Side-chain substitutions in a minibinder against mitochondrial inner membrane protease subunit 2

The starting design was a 71-residue minibinder that laid two helices across a surface made mostly of loops on its target, mitochondrial inner membrane protease subunit 2 from Saccharomycetales. All structures and changes in binding described here were predicted, and none was measured.

Target sequence: MFRAGSSKRFLRNTLIAISWVPVLLTINNNVVHIAQVKGTSMQPTLNPQTETLATDWVLLWKFGVKNPSNLSRDDIILFKAPTNPRKVYCKRVKGLPFDTIDTKFPYPKPQVNLPRGHIWVEGDNYFHSIDSNTFGPISSGLVIGKAITIVWPPSRWGTDLKLSTGRDCISKRAILE

Starting binder sequence: DIFKEKIKFLYFNVKFQIEMIKELEEDLKDLEKEDSEQARENAEFLRVVIKRMKEQLKIDILKLIIVILQA

Predicted complex (target, then binder):
């Protein structure tokens, strides 16, 4: 009798715990992720020390980020490179669909009007960034996630990711009403 | 010294341009192996960009040499 009551409660609690596994896997795969940012193209905002092996680790928000209406100008994103899908880049969103962008060298045209579903990304490092000035606008479908905050190293906790937002490159903002 | 700072800036600019060109050439090589219309379009755009970067690299190397000779 006492064993029957204990076994039923144990089985119920075990089944409840197991039922959370699919929920936690879905959250990890689709909602948030912790990612390492490599390279110097987001300096000084990310990886501000050039000569160190230390890199910033960020918390990515992944839910709904492939829809450009869920992105804001000056968000920092991770995305698959359009020129090499094996590469993941970290850049700042500087343009949303239908914005007109003043490009910089080496882009072959002086301005670009962003088509539907496309965003313009640039590194905060003005001089040394492979970004939309080199590969053009990217489809928002390439977006993996947007960086919310730095989670490692602890000395960089509380860093304002929008304190300095790189080049001012919008010639004409799209107005959505 | 003004010349020392200018030489340092130009040197690192040239160094990073070479690294970026090398990375883009690797991507171009991979794109040329793919047989799709999108890959062909991306490759052609990237060829134009790489050509422009190489032309600017030559100019920036000459600027660096001139500043070194002036020092």
């Amino acid at each position: 009798m006492f064993r029957a009551g204990s076994s039923k409660r144990f089985l119920r609690n075990t089944l409840i715990a197991i039922s959370w596994v699919p929920v936690l896997l879905t959250i990890n795969n689709n909602v948030v992720h912790i990612a390492q940012v490599k390279g110097t193209s987001m300096q000084p905002t990310l990886n501000p020390q050039t000569e160190t092996l230390a890199t910033d680790w960020v918390l990515l928000w992944k839910f709904g980020v492939k829809n450009p209406s869920n992105l804001s100008r000056d968000d920092i994103i991770l995305f698959k490179a359009p020129t090499n899908p094996r590469k993941v880049y970290c850049k700042r969103v500087k343009g949303l669909p239908f914005d007109t962008i003043d490009t910089k060298f080496p882009y072959p045209k002086p301005q670009v009007n962003l088509p539907r579903g496309h965003i313009w990304v640039e590194g905060d490092n003005y001089f040394h960034s492979i970004d939309s000035n080199t590969f053009g606008p990217i489809s928002s479908g390439l977006v993996i996630g947007k960086a919310i905050t730095i989670v490692w190293p602890p000395s960089r906790w509380g860093t304002d990711l929008k304190l300095s937002t790189g080049r001012d490159c919008i010639s004409k903002r799209a107005i959505l009403e | 010294d003004i010349f020392k700072e200018k030489i340092k800036f130009l040197y690192f600019n040239v160094k990073f341009q070479i690294e970026m060109i090398k990375e883009l050439e690797e991507d171009l090589k991979d794109l040329e192996k793919e047989d799709s219309e999108q890959a062909r379009e991306n490759a052609e755009f990237l060829r134009v960009v790489i050509k422009r970067m190489k032309e600017q690299l030559k100019i920036d190397i000459l600027k660096l040499i001139i500043v070194i000779l002036q020092a």

On helix 1, F9, F16, M20 and L24 covered target F127, H128 and I130, while the acidic E23, D27 and D30 faced target R86 and K87. On helix 2, residues from F45 to Q56 lay along the aromatic and proline rings of the target loop from F105 to P108.

The first variant, E23V/D30S, replaced two acids on helix 1. E23 had formed a salt bridge with target K87 and a hydrogen bond with target Y89, and D30 had paired with target R86. The predicted effect was neutral, and the starting design remained the parent sequence. V23 kept only the contact with target I130 and S30 had no stable partner, suggesting that these salt bridges contributed little on balance.

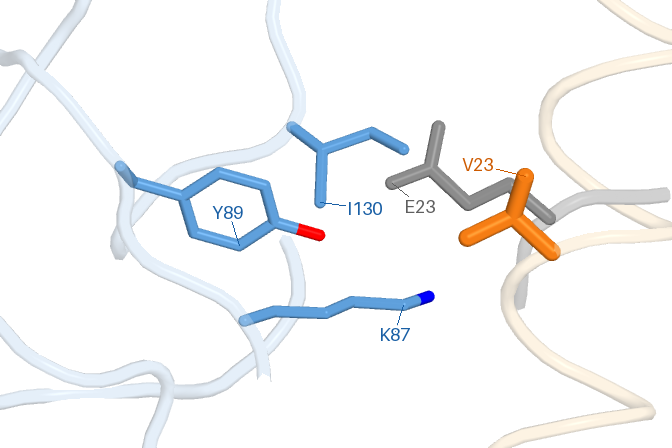
E23V is shown with the old side chain in gray, the new one in orange, and target K87, Y89 and I130 in blue. The close-ups each come from a single predicted structure, whose polar contacts are dashed; the text follows the consensus of the predictions, so the two can differ.

L31V/F45M altered a leucine resting on target T83 and a phenylalanine set against target Y107, P108 and F135. Its predicted effect was negative. V31 still reached the threonine, but M45 lost target F135, and D27 lost its hydrogen bond to target N84. Either substitution could have been responsible.

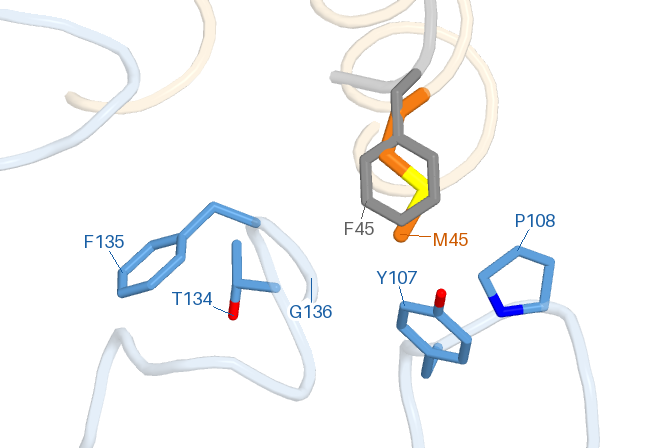
F45M is shown with target Y107, P108 and F135.

L46F enlarged a helix 2 residue that had only grazed target T83 and T134. The effect on predicted binding was negative. Although F46 packed against target T83 and F135, M20 lost target H128, and E23 and L24 lost target I130. The ring may have been accommodated at the expense of helix 1.

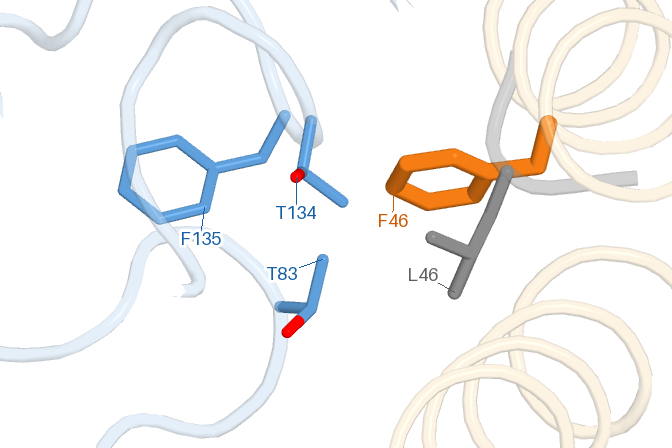
L46F is shown with target T83, T134 and F135.

N42M replaced a helix 2 asparagine that had been hydrogen-bonded to the backbone of target P82. The predicted effect was positive, and this variant became the parent sequence. M42 lay against target T83 and L24 gained target T134, while L31 left target T83 and the D30 salt bridge disappeared. A flexible nonpolar chain probably suited this loop better than the amide had.

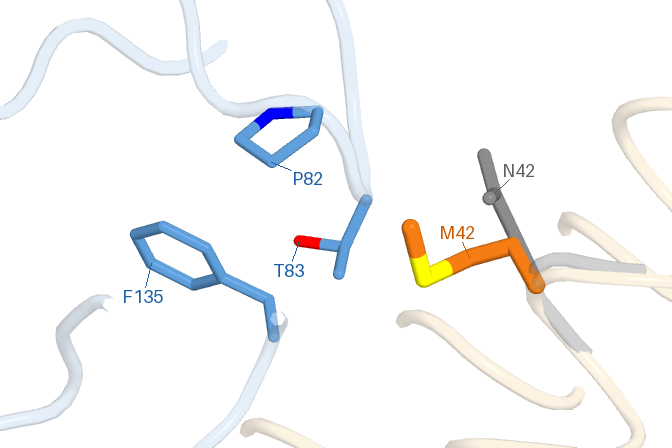
N42M is shown with target P82, T83 and F135.

E23I/Q56R changed the glutamate that engaged target K87 and Y89 and a glutamine lying on target F105. Predicted binding was essentially unchanged, and neither substitution was kept. I23 touched only target I130, and R56 stayed on target F105, presumably because arginine, like glutamine, can offer methylene groups to a ring.

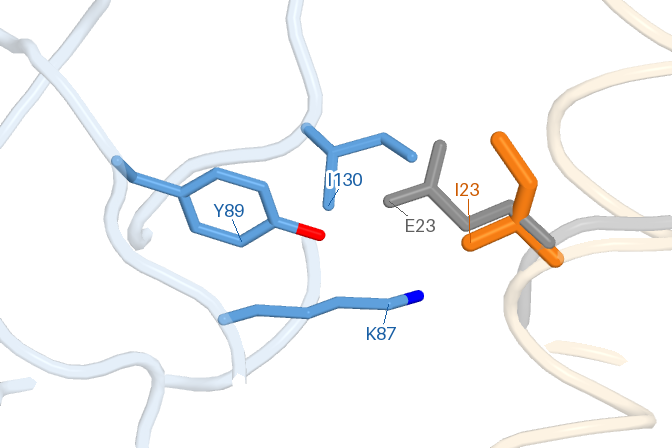
E23I is shown with target K87, Y89 and I130.

F45M was then made alone, removing the ring that met target Y107, P108 and F135. Its predicted effect was neutral, so F45 stayed. M45 again failed to reach target F135, but M42 picked up that contact. Such compensation could explain the difference from L31V/F45M, as could a cost of L31V.

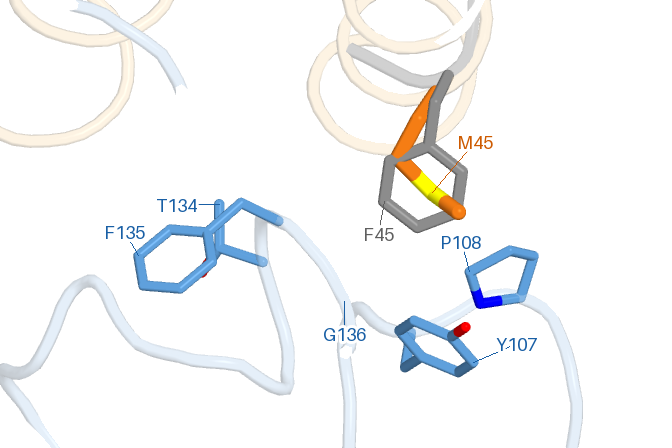
F45M is shown beside target Y107, P108 and F135.

In F16Y/E23S, the ring on target H128 acquired a hydroxyl, and the glutamate paired with target K87 gave way to a short polar residue. The predicted effect was neutral and the parent sequence stood. Y16 kept the histidine contact and S23 hydrogen-bonded to the lysine, so both may have been adequate stand-ins. Elsewhere, D30 regained target R86 and F9 lost target F127.

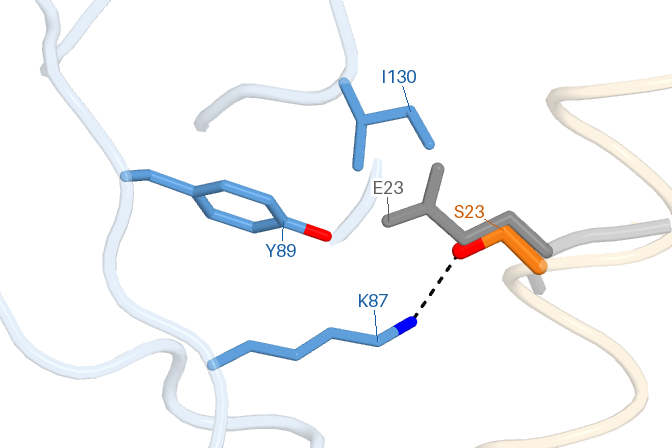
E23S is shown with target K87, Y89 and I130.

F45V/V49Y shrank the residue on target Y107, P108 and F135 and enlarged the valine on target P106 and T134. The predicted effect was strongly negative. No reliable binding arrangement emerged, so new contacts could not be assigned. Crowding at position 49 and lost packing at position 45 were both plausible causes.

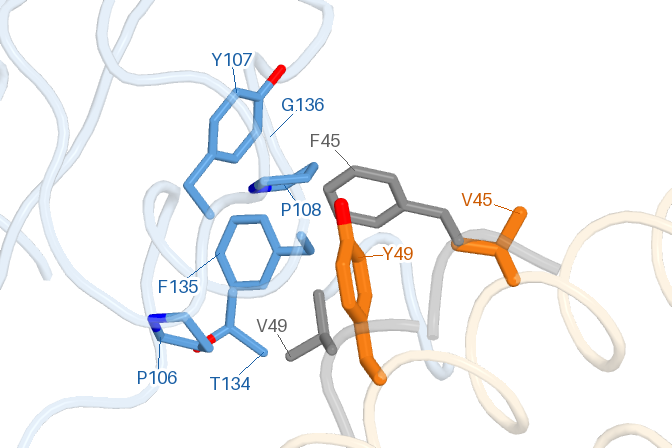
F45V/V49Y is shown with target P106, Y107, P108, T134 and F135.

D27Y replaced an aspartate that had hydrogen-bonded to target T83 and N84 and formed a salt bridge with target K87. This had a negative predicted effect. Y27 lay against target P82 and T83 and bonded to the proline's backbone, while contacts shifted along helix 1. These gains apparently did not repay the loss of the compact carboxylate's polar network.

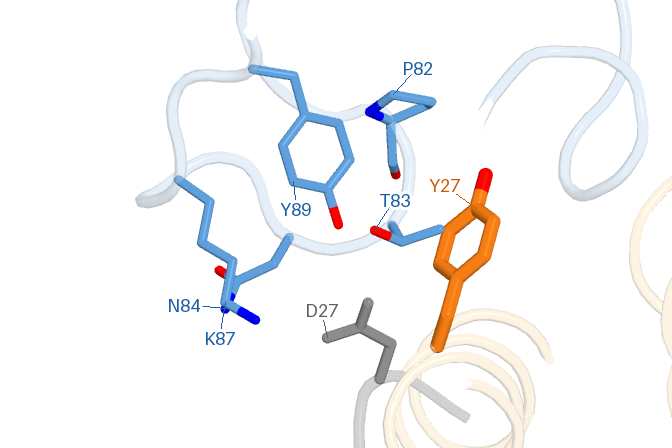
D27Y is shown with target P82, T83, N84 and K87.

M20Q/D27L made that aspartate nonpolar and put an amide where methionine had covered target H128, S129 and I130. A large negative effect was predicted, and the binder could not be placed with confidence. Leucine cannot reproduce the aspartate's bonds and glutamine is costlier to bury than methionine, so both may have contributed.

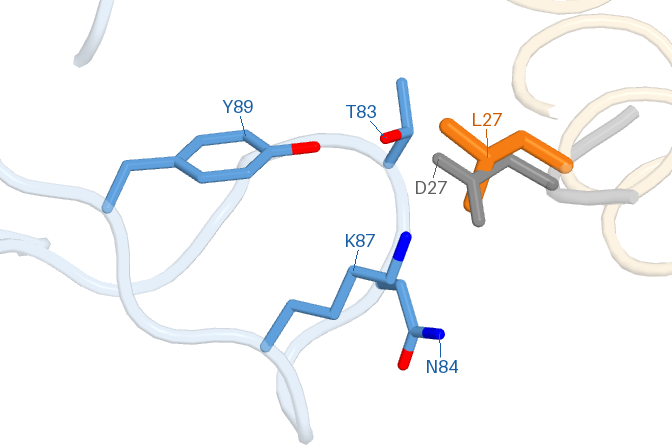
D27L is shown with target T83, N84 and K87.

F16M/F45M exchanged the rings lying on target H128 and on target Y107, P108 and F135 for flexible chains. With a neutral predicted effect, the pair was not carried forward. M16 kept the histidine contact, and M42 again took over target F135 from position 45. Neither position seemed to require an aromatic ring.

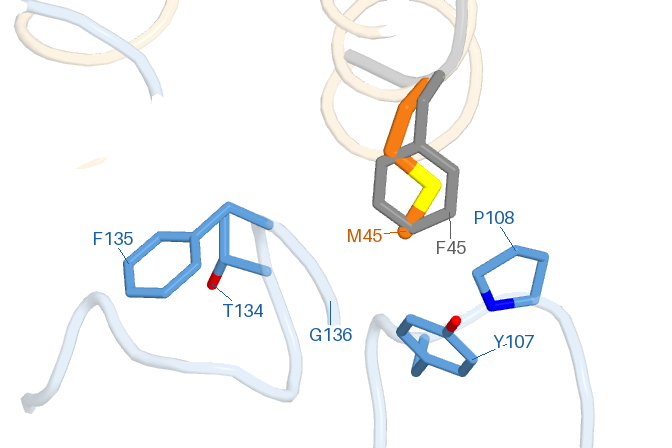
F45M is shown near target Y107, P108 and F135.

F45L/M53V reduced two helix 2 side chains, the phenylalanine on target Y107, P108 and F135 and the methionine on target F105 and P106. The effect on predicted binding was positive, and both joined N42M in the parent sequence. L45 and V53 retained all those partners. On helix 1, N13 gained a hydrogen bond to target H128, F16 reached target S129 and M20 reached target T134, while some packing on target H128 and I130 was lost. Smaller side chains may have let the helices settle more favorably, although neither substitution was tested alone.

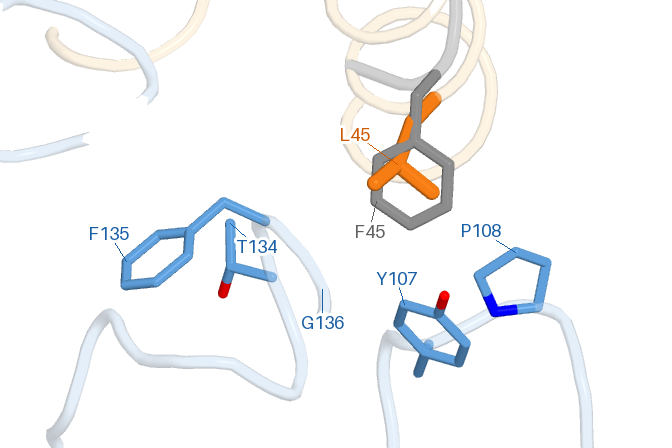
F45L is shown with target Y107, P108 and F135.

M20F introduced a ring where methionine had touched target I130 and T134. The predicted effect was negative. F20 kept the same partners, and R52 lost its packing against target P106. The contacts offered no clear explanation, though a rigid ring may have fitted less easily.

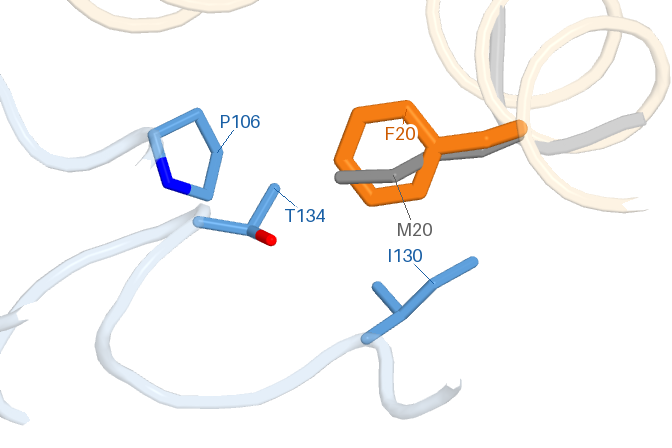
M20F is shown with target P106, I130 and T134.

F16L/V49L placed leucines at the site covering target H128, S129 and I130 and at the site facing target P106 and T134. Here the predicted effect was strongly negative, and the modelled complex was too uncertain for its contacts to be interpreted.

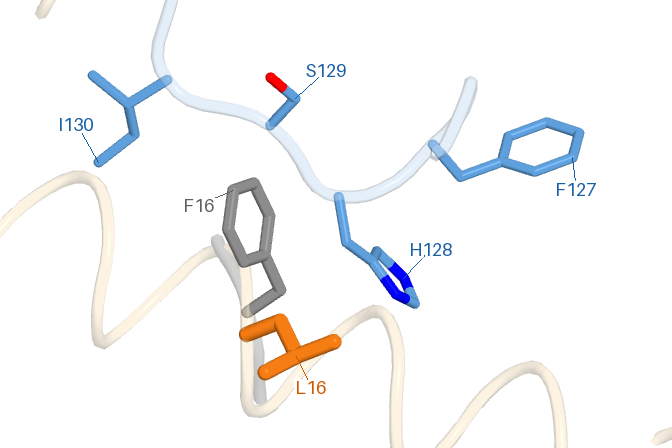
F16L is shown with target F127, H128, S129 and I130, the variant being overlaid on the earlier design's pose.

F16L alone removed the ring from target H128, S129 and I130 while leaving V49 intact. Its predicted effect was negative, though less so than that of the pair. L16 touched only the histidine, N13 lost its hydrogen bond, and M20 lost target T134. Leucine probably lacked the reach needed here, and the comparison implied that V49L had added a penalty, perhaps through crowding.

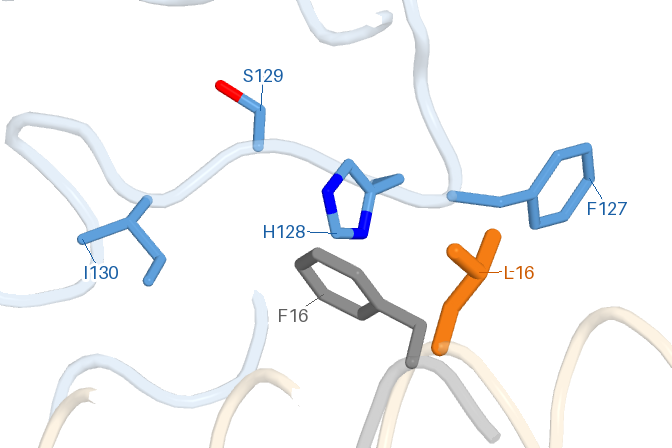
F16L is shown with target F127, H128, S129 and I130.

V49N/Q56W made the valine on target P106 and T134 polar and the glutamine on target F105 aromatic. The pair had a negative predicted effect. N49 kept the proline contact and hydrogen-bonded to the threonine's backbone, while W56 stayed on target F105. The new bond may not have covered the cost of stripping water from an amide, but the tryptophan could also have been responsible.

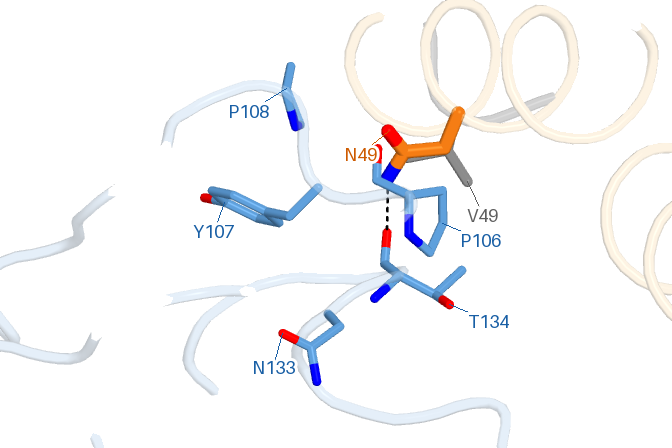
V49N is shown with target P106, Y107 and T134.

D27S/V49A trimmed the aspartate bonded to target T83, N84 and K87 and the valine on target P106 and T134. The predicted effect was negative. S27 merely touched target T83 and A49 retained only target P106. New contacts from R52 to target F105 and the backbone of target Y107 apparently failed to offset the combined losses.

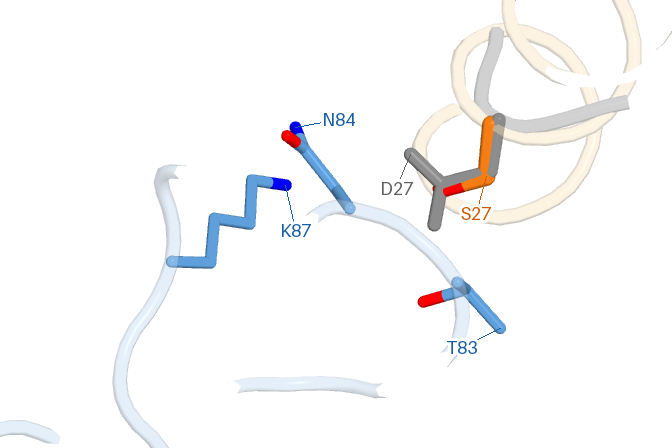
D27S is shown with target T83, N84 and K87.

L31V/L46Y changed two leucines near target T83, which L31 had only brushed and L46 had packed against. The effect on predicted binding was negative. Both new residues touched the threonine and Y46 reached target F135, but D27 lost its bond to target N84 and D30 its salt bridge to target R86. As with L46F, a ring may have disturbed helix 1, although the share due to L31V was unresolved.

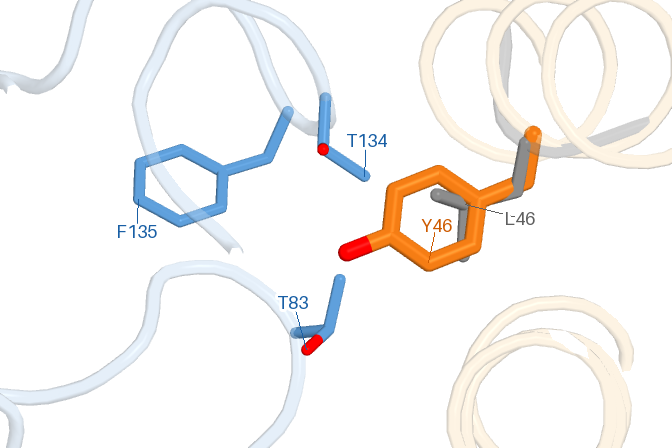
L46Y is shown with target T83, T134 and F135.

The best design overall was N42M/F45L/M53V, with a confidently modelled interface and a large positive predicted effect relative to the start.

Final binder sequence: DIFKEKIKFLYFNVKFQIEMIKELEEDLKDLEKEDSEQAREMAELLRVVIKRVKEQLKIDILKLIIVILQA

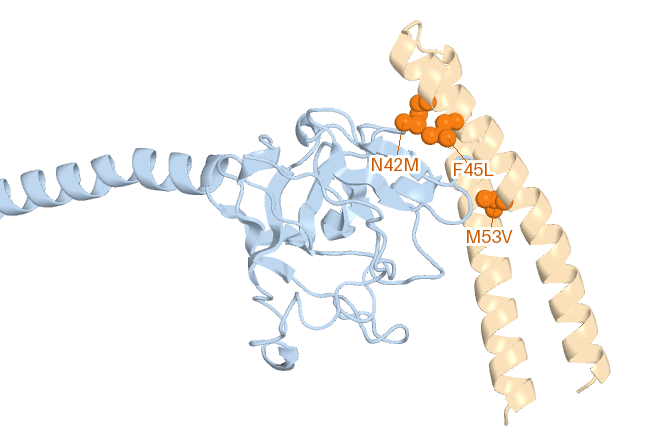
The final complex is shown with the target in pale blue, the binder in pale orange, and the N42M/F45L/M53V side chains as orange spheres.

For this target, the predictions favored nonpolar side chains of modest size along binder helix 2. Methionine at 42 covered target P82, T83 and F135, and leucine at 45 with valine at 53, favored as a pair, lined the target loop from F105 to P108. Valine was best retained at 49, against target P106 and T134, since every variant that changed it did worse, though always with a second substitution.

On binder helix 1, the predictions favored phenylalanine at 16 over target H128, with tyrosine or methionine tolerated, a flexible methionine at 20 against target I130, and aspartate at 27 to engage target T83, N84 and K87. Binder positions 23, 30 and 56 appeared more permissive. The predictions argued against rings at 20, 27 and 46, leucine at 16, and probably a larger, smaller or polar residue at 49, even where the replacement offered an extra contact.